How can a small helical protein grip a surface that mixes greasy side chains with charged ones? It has to shield the nonpolar groups from water while giving any polar group it covers a suitable partner. Here that surface belongs to a DUF2384 domain-containing protein from Parvibium lacunae, and the binder is a 63-residue minibinder with three helices.

Target sequence: MRSSNLHQSMSDPIDMQEGTLMDAISILKNEYPGDEAWVNYLSVFADNLDAQDDKSQYLAVIPDKQLAAILAVKMGKNATIWFSSPCSALEKRTPKDVFENEPMGGRVLRTLLMRMPI

Starting binder sequence: MEEKYLRDKELFKAMLEDFKISKEEKEKEMKRFDELTLEIYLNEEDPYKGLWKQAKENLKELR

All structures and changes in binding are computed, and none is confirmed by experiment. Mutations are always in the binder, and each design is compared with the parent, the best design so far.

## Design 1: positions 7 and 12

Problem: In helix 1, Arg7 touches target Ile27 and forms a salt bridge with Glu31, while Phe12 lies against target Met116, Pro117 and Ile118. True or false: p.Arg7Glu + p.Phe12Asp would cost the binder some predicted binding.

Solution: True, a great deal is lost, and no reliable bound structure emerges. Glu7 probably repels target Glu31, and Asp12 brings charge to a nonpolar patch. The starting design remains the parent.

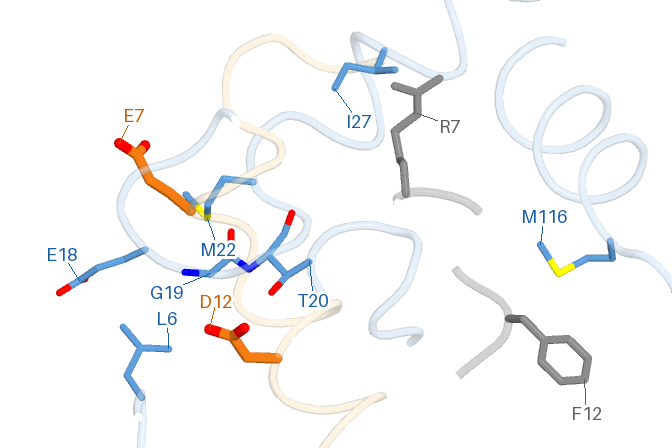
The p.Arg7Glu + p.Phe12Asp variant is laid onto the parent's pose near target Ile27 and Met116, with old side chains gray, new ones orange and target residues blue. In every panel, a dashed line is a polar contact in that particular model; the text goes by what most predictions agree on, which may be fewer bonds.

## Design 2: positions 14 and 18

Problem: Further along helix 1, Ala14 touches target Leu21, Ser88 and Ala89, and Asp18 touches target Cys87. Tag p.Ala14His + p.Asp18Asn as better, worse or a tie.

Solution: Worse, by prediction, with an uncertain placement. A polar histidine ring may suit this spot poorly, or the lost charge at 18 may matter.

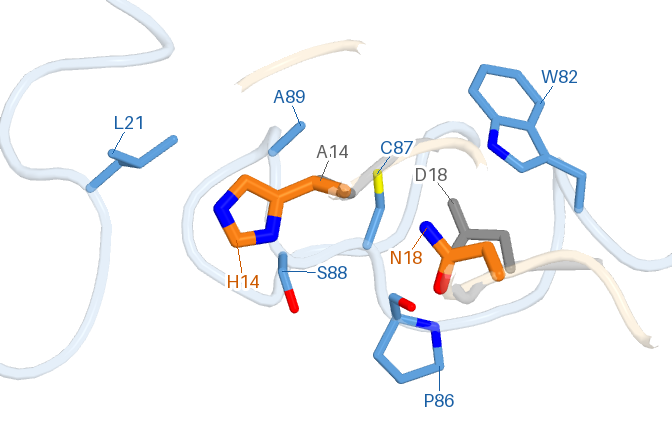
Close-up of p.Ala14His + p.Asp18Asn with target Leu21, Cys87, Ser88 and Ala89.

## Design 3: positions 51 and 58

Problem: In helix 3, Leu51 grazes target Arg115 and Pro117, and Asn58 hydrogen-bonds to that proline's backbone. Is p.Leu51Val + p.Asn58Gln neutral for binding?

Solution: No, it is predicted to be detrimental. With no dependable pose, the cause is unclear, though valine's lower preference for helices could contribute.

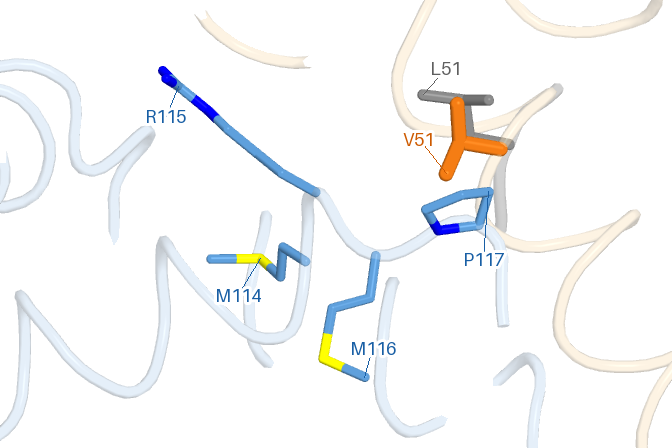
Close-up of p.Leu51Val with target Arg115 and Pro117.

## Design 4: positions 33 and 52

Problem: Phe33 in helix 2 rests on target Pro117. Trp52 in helix 3 covers target Ala37, Asn40, Tyr41, Val44 and Met114, hydrogen-bonding to the last one's backbone. How does p.Phe33Val + p.Trp52Gly alter the interaction?

Solution: The predicted interaction is diminished, and the pose is unresolved. Valine may fall short of the proline, and flexible glycine may loosen helix 3.

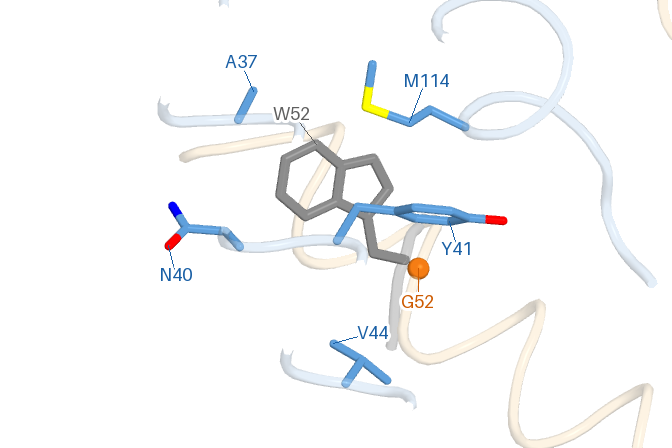
Close-up of p.Trp52Gly with target Asn40, Tyr41, Val44 and Met114.

## Design 5: positions 12 and 37

Problem: Phe12 contacts target Met116 through Ile118, and Thr37 in helix 2 touches target Pro117. Could you say whether p.Phe12Met + p.Thr37Phe is likely to hurt the interaction?

Solution: No, predicted binding stays about the same. Met12 keeps only target Pro117, Phe37 finds no lasting partner, and binder Lys4 gains a salt bridge to target Glu31. Position 12 seems to tolerate another nonpolar side chain. The parent is unchanged.

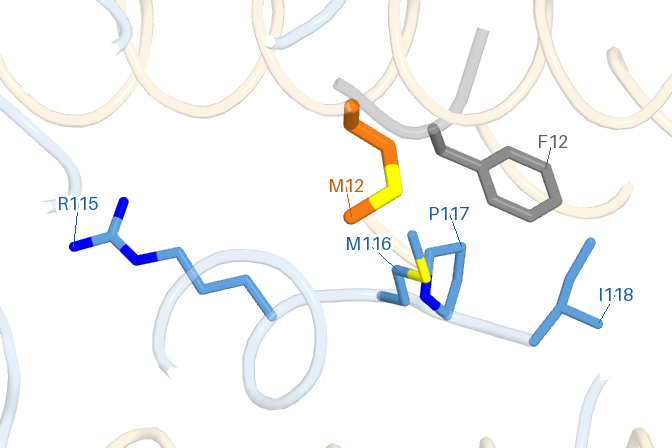
Close-up of p.Phe12Met with target Met116, Pro117 and Ile118.

## Design 6: positions 18 and 48

Problem: Asp18 meets target Cys87, while Tyr48 in helix 3 both leans on and hydrogen-bonds to target Arg115. Rate p.Asp18Gln + p.Tyr48Gln: helps, hurts or neutral?

Solution: It hurts, as modelled, leaving no convincing complex. Glutamine can hydrogen-bond but has no aromatic face to offer the arginine. The change at 18 may also count.

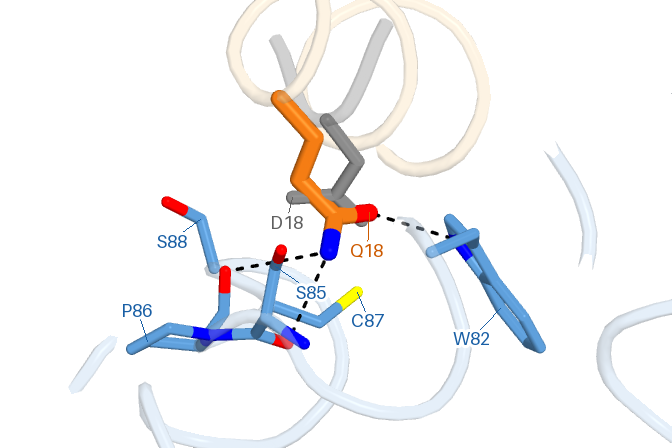
Close-up of p.Asp18Gln with target Trp82, Cys87 and Ser88.

## Design 7: positions 11 and 12

Problem: Leu11 nestles among target Leu21, Leu28 and Arg115, and Phe12 covers target Met116 through Ile118. True or false: p.Leu11Tyr + p.Phe12Glu would reduce predicted binding.

Solution: True, and sharply, with no trustworthy pose. Tyrosine may crowd the leucine's space, and an acid at 12 again faces greasy partners.

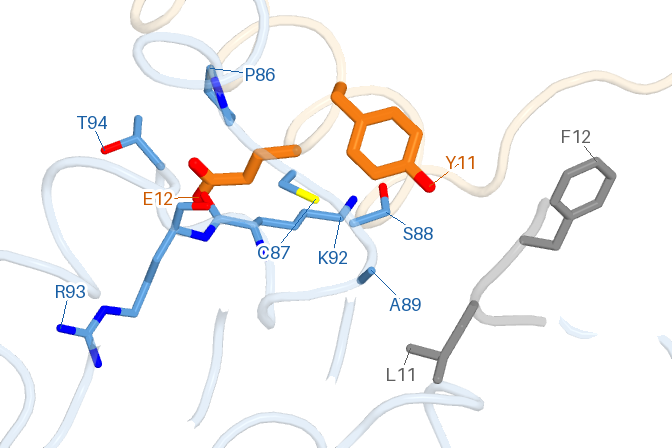
The p.Leu11Tyr + p.Phe12Glu variant is laid onto the parent's pose, with target Cys87, Ser88, Ala89 and Lys92 drawn.

## Design 8: positions 8, 19 and 48

Problem: Asp8 in helix 1 forms a salt bridge with target Arg115, which Tyr48 also holds. Phe19, in a loop, has no consistent partner. Is p.Asp8Glu + p.Phe19Tyr + p.Tyr48Gly better, worse or a tie?

Solution: Far worse in the prediction, which cannot settle on a pose. Glycine removes the ring beside target Arg115 and may weaken the helix, although three simultaneous mutations blur the blame.

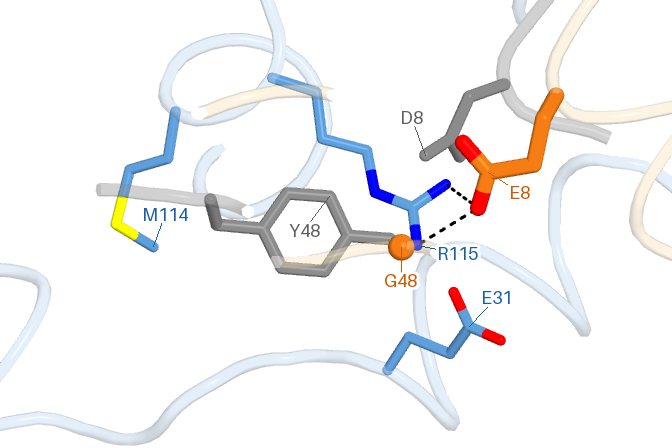
Close-up of p.Asp8Glu + p.Tyr48Gly with target Glu31, Met114 and Arg115.

## Design 9: positions 48 and 54

Problem: Tyr48 engages target Arg115, and Gln54, also in helix 3, only brushes target Pro117. Is p.Tyr48Arg + p.Gln54Glu a neutral change?

Solution: No, it is computed to be harmful, and the binder's placement is doubtful. Arg48 would set one positive charge against another, a plausible cause.

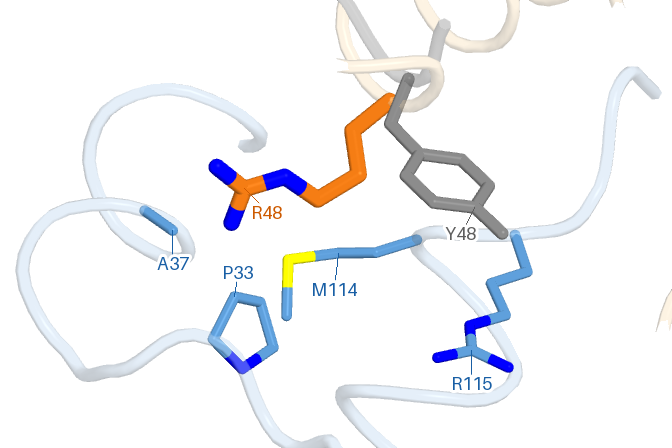
Close-up of p.Tyr48Arg with target Pro33, Met114 and Arg115.

## Design 10: positions 10 and 15

Problem: In helix 1, Glu10 touches target Leu21, and Met15 reaches target Trp82, Leu112 and Met116. State how p.Glu10Lys + p.Met15Ile alters the interaction.

Solution: The predicted interaction is enhanced, and this design becomes the parent. Lys10 still touches target Leu21, while Ile15 keeps only Met116. Binder Arg7 now leans on target Arg115, but the Asp8 salt bridge and Asn58 hydrogen bond disappear. These contacts do not explain the gain, though lysine might suit the target's overall negative charge.

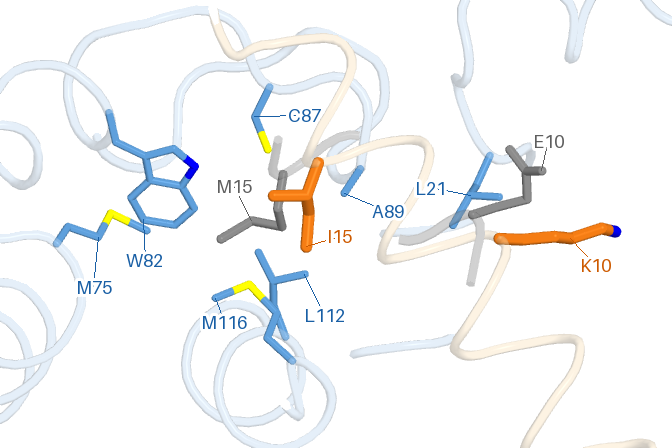
Close-up of p.Glu10Lys + p.Met15Ile with target Leu21, Trp82, Leu112 and Met116.

## Design 11: positions 14 and 48

Problem: In this parent, Ala14 touches target Ser88 and Ala89, and Tyr48 rests against target Arg115. Would you expect p.Ala14Gly + p.Tyr48Phe to hurt the interaction?

Solution: Yes, predicted binding falls steeply, with no credible pose. Glycine gives up a contacting methyl group and may destabilize helix 1. The tyrosine hydroxyl could matter too, although it shows no hydrogen bond to the target in this parent.

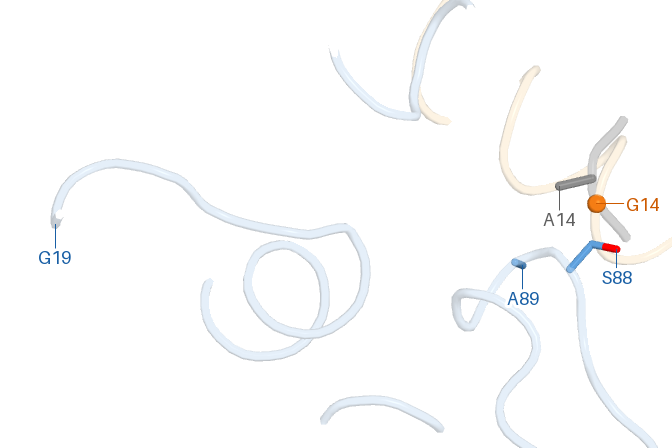
Close-up of p.Ala14Gly with target Gly19, Ser88 and Ala89.

## Design 12: positions 8 and 14

Problem: Asp8 lies against target Arg115, and Ala14 against target Ser88 and Ala89. Does p.Asp8Ser + p.Ala14Leu help, hurt or do neither?

Solution: It helps, by prediction, and becomes the parent. The binder shifts: Leu14 meets target Met22 and Ala89, binder Lys10 and Leu11 also reach Met22, and Ser8 only skims target Glu31 and Arg115. Leucine plausibly buries more nonpolar surface, while serine removes an acid near Glu31.

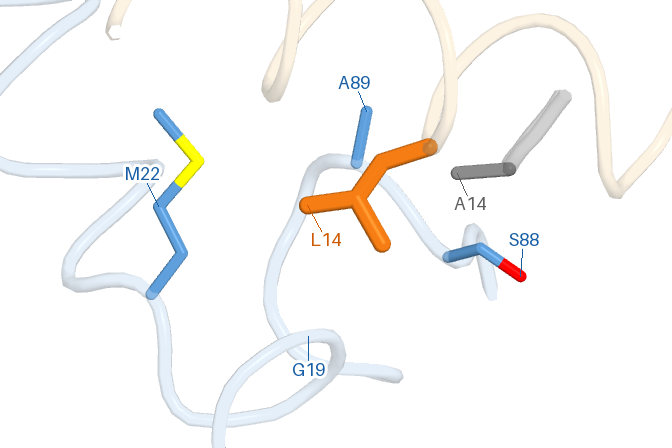
Close-up of p.Ala14Leu with target Met22, Ser88 and Ala89.

## Design 13: positions 10 and 15

Problem: Lys10 now touches target Gly19 and Met22, and Ile15 touches target Leu112, Arg115 and Met116. True or false: p.Lys10Arg + p.Ile15Leu would sacrifice some predicted binding.

Solution: True, binding is expected to drop. The pose moves, putting Arg10 on target Leu21 and Leu15 on target Ala89, Leu112 and Met116. Binder Leu11 and Leu14 lose target Met22, and Phe12 trades target Pro117 for Met116. Charge and greasiness are conserved, so shape is the likelier cause.

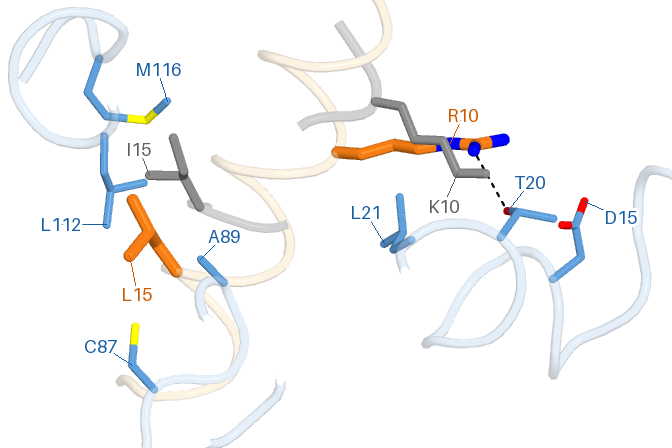
Close-up of p.Lys10Arg + p.Ile15Leu with target Leu21, Ala89, Leu112 and Met116.

## Design 14: positions 8 and 29

Problem: Ser8 skims target Glu31 and Arg115, and Glu29 in helix 2 grazes target Pro117. Label p.Ser8Glu + p.Glu29Met as better, worse or tied.

Solution: Worse, as computed. Met29 settles on target Pro117 and Glu8 forms a salt bridge with target Arg115, but Glu8 also approaches target Glu31. That repulsion may outweigh the new contacts.

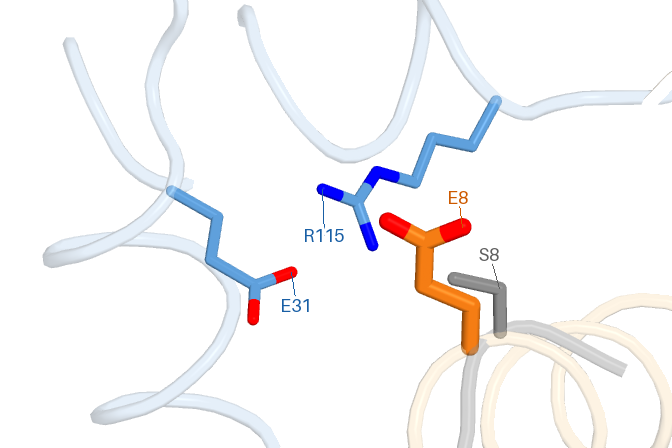
Close-up of p.Ser8Glu with target Glu31 and Arg115.

## Design 15: positions 8 and 48

Problem: Ser8 hardly contacts target Glu31 and Arg115, whereas Tyr48 presses on Arg115 and hydrogen-bonds to it. Is p.Ser8Leu + p.Tyr48Asn neutral?

Solution: No, it is predicted to be strongly detrimental, and no firm pose results. Asparagine is probably too short to replace the ring, and leucine may sit badly between two charges.

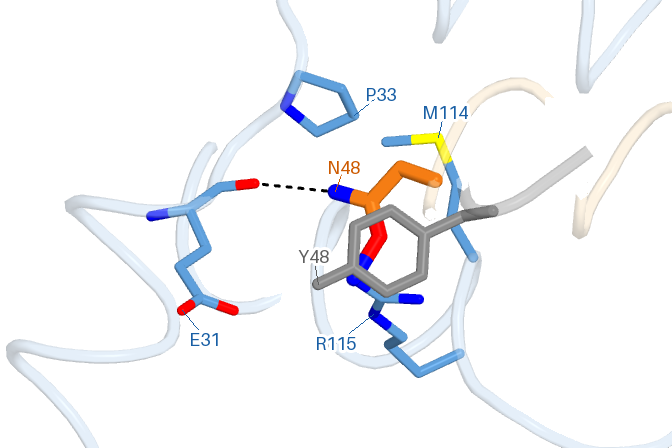
Close-up of p.Tyr48Asn with target Pro33, Met114 and Arg115.

## Design 16: positions 54, 58 and 59

Problem: In helix 3, Gln54 brushes target Pro117, Asn58 hydrogen-bonds to that proline's backbone, and Leu59 touches target Phe45 and Lys74. What does p.Gln54Met + p.Asn58Gln + p.Leu59Ile do to the interaction?

Solution: It strengthens the predicted interaction, giving a new parent. In a shifted pose, Met54 rests on target Pro117, Gln58 touches target Pro117 and Ile118 and hydrogen-bonds to the latter's backbone, and Ile59 meets target Val44, Phe45 and Ile118. Helix 1 lets go of target Met22. Closer wrapping of the target's C-terminus may explain the gain, but Gln58 also appears in the poorer Design 3, so context seems to matter.

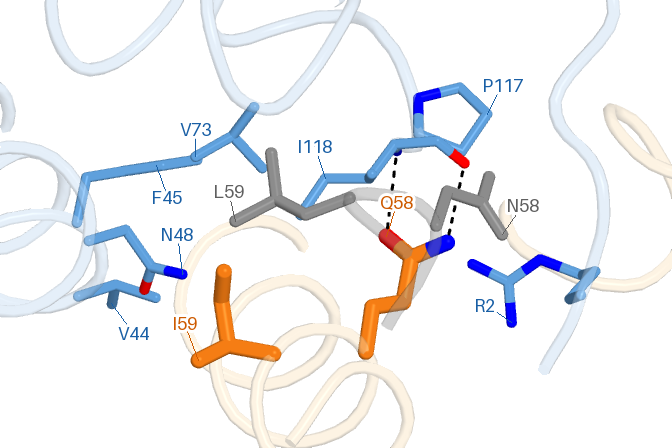
Close-up of p.Asn58Gln + p.Leu59Ile, with the old binder laid onto the new pose beside target Val44, Phe45, Pro117 and Ile118.

## Design 17: positions 4 and 52

Problem: Lys4 in helix 1 grazes target Glu31 and Arg115. Trp52 now touches only target Asn40, hydrogen-bonding to its backbone. Could you tell me whether p.Lys4Met + p.Trp52Ala is likely to hurt?

Solution: No, it is predicted to help, and both mutations are kept. Met4 lies against target Arg115, and Ala52 against target Tyr41. Methionine may cover the arginine without repelling it. The tryptophan seems dispensable in this pose, and alanine, unlike the glycine of Design 4, favors a helix.

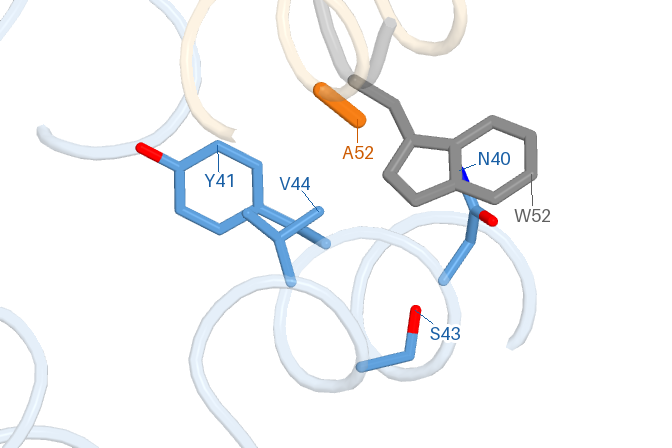
Close-up of p.Trp52Ala with target Asn40, Tyr41 and Val44.

## What the target wants

Design 17 is the overall best, predicted to bind far better than the start, with a confidently modelled interface. It carries the mutations of Designs 10, 12, 16 and 17.

Final binder sequence: MEEMYLRSKKLFKLILEDFKISKEEKEKEMKRFDELTLEIYLNEEDPYKGLAKMAKEQIKELR

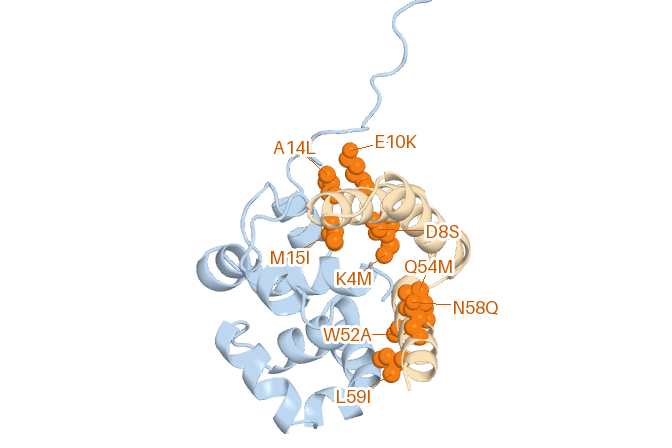
The final complex shows the target in pale blue and the binder in pale orange, with side chains that differ from the start as orange spheres.

Since every design changes several residues, lessons about single positions are inferences. The predictions favor a nonpolar face on helix 1: Leu11 against target Leu21, Leu28, Ala89 and Leu112, Leu14 against target Ser88 and Ala89, and Ile15 against target Leu112 and Met116. Position 12 takes phenylalanine or methionine beside target Pro117.

They also favor enclosing the target's C-terminus. Binder Phe33, Leu36, Thr37 and Met54 surround target Pro117, Gln58 and Arg32 hydrogen-bond to the backbone of target Ile118, and Ile59 links that residue to target Val44 and Phe45. Alanine suffices at binder position 52.

Around target Arg115, the favored partners are uncharged: Met4, a small polar Ser8 and Tyr48, which is never replaced without a predicted loss. Binder Arg7 pairs with target Glu31, and Asp18 hydrogen-bonds to target Ser88. The predictions argue against acids at binder positions 7 and 12, glutamate at 8, a bulky ring at 11 and glycine in the contacting helices.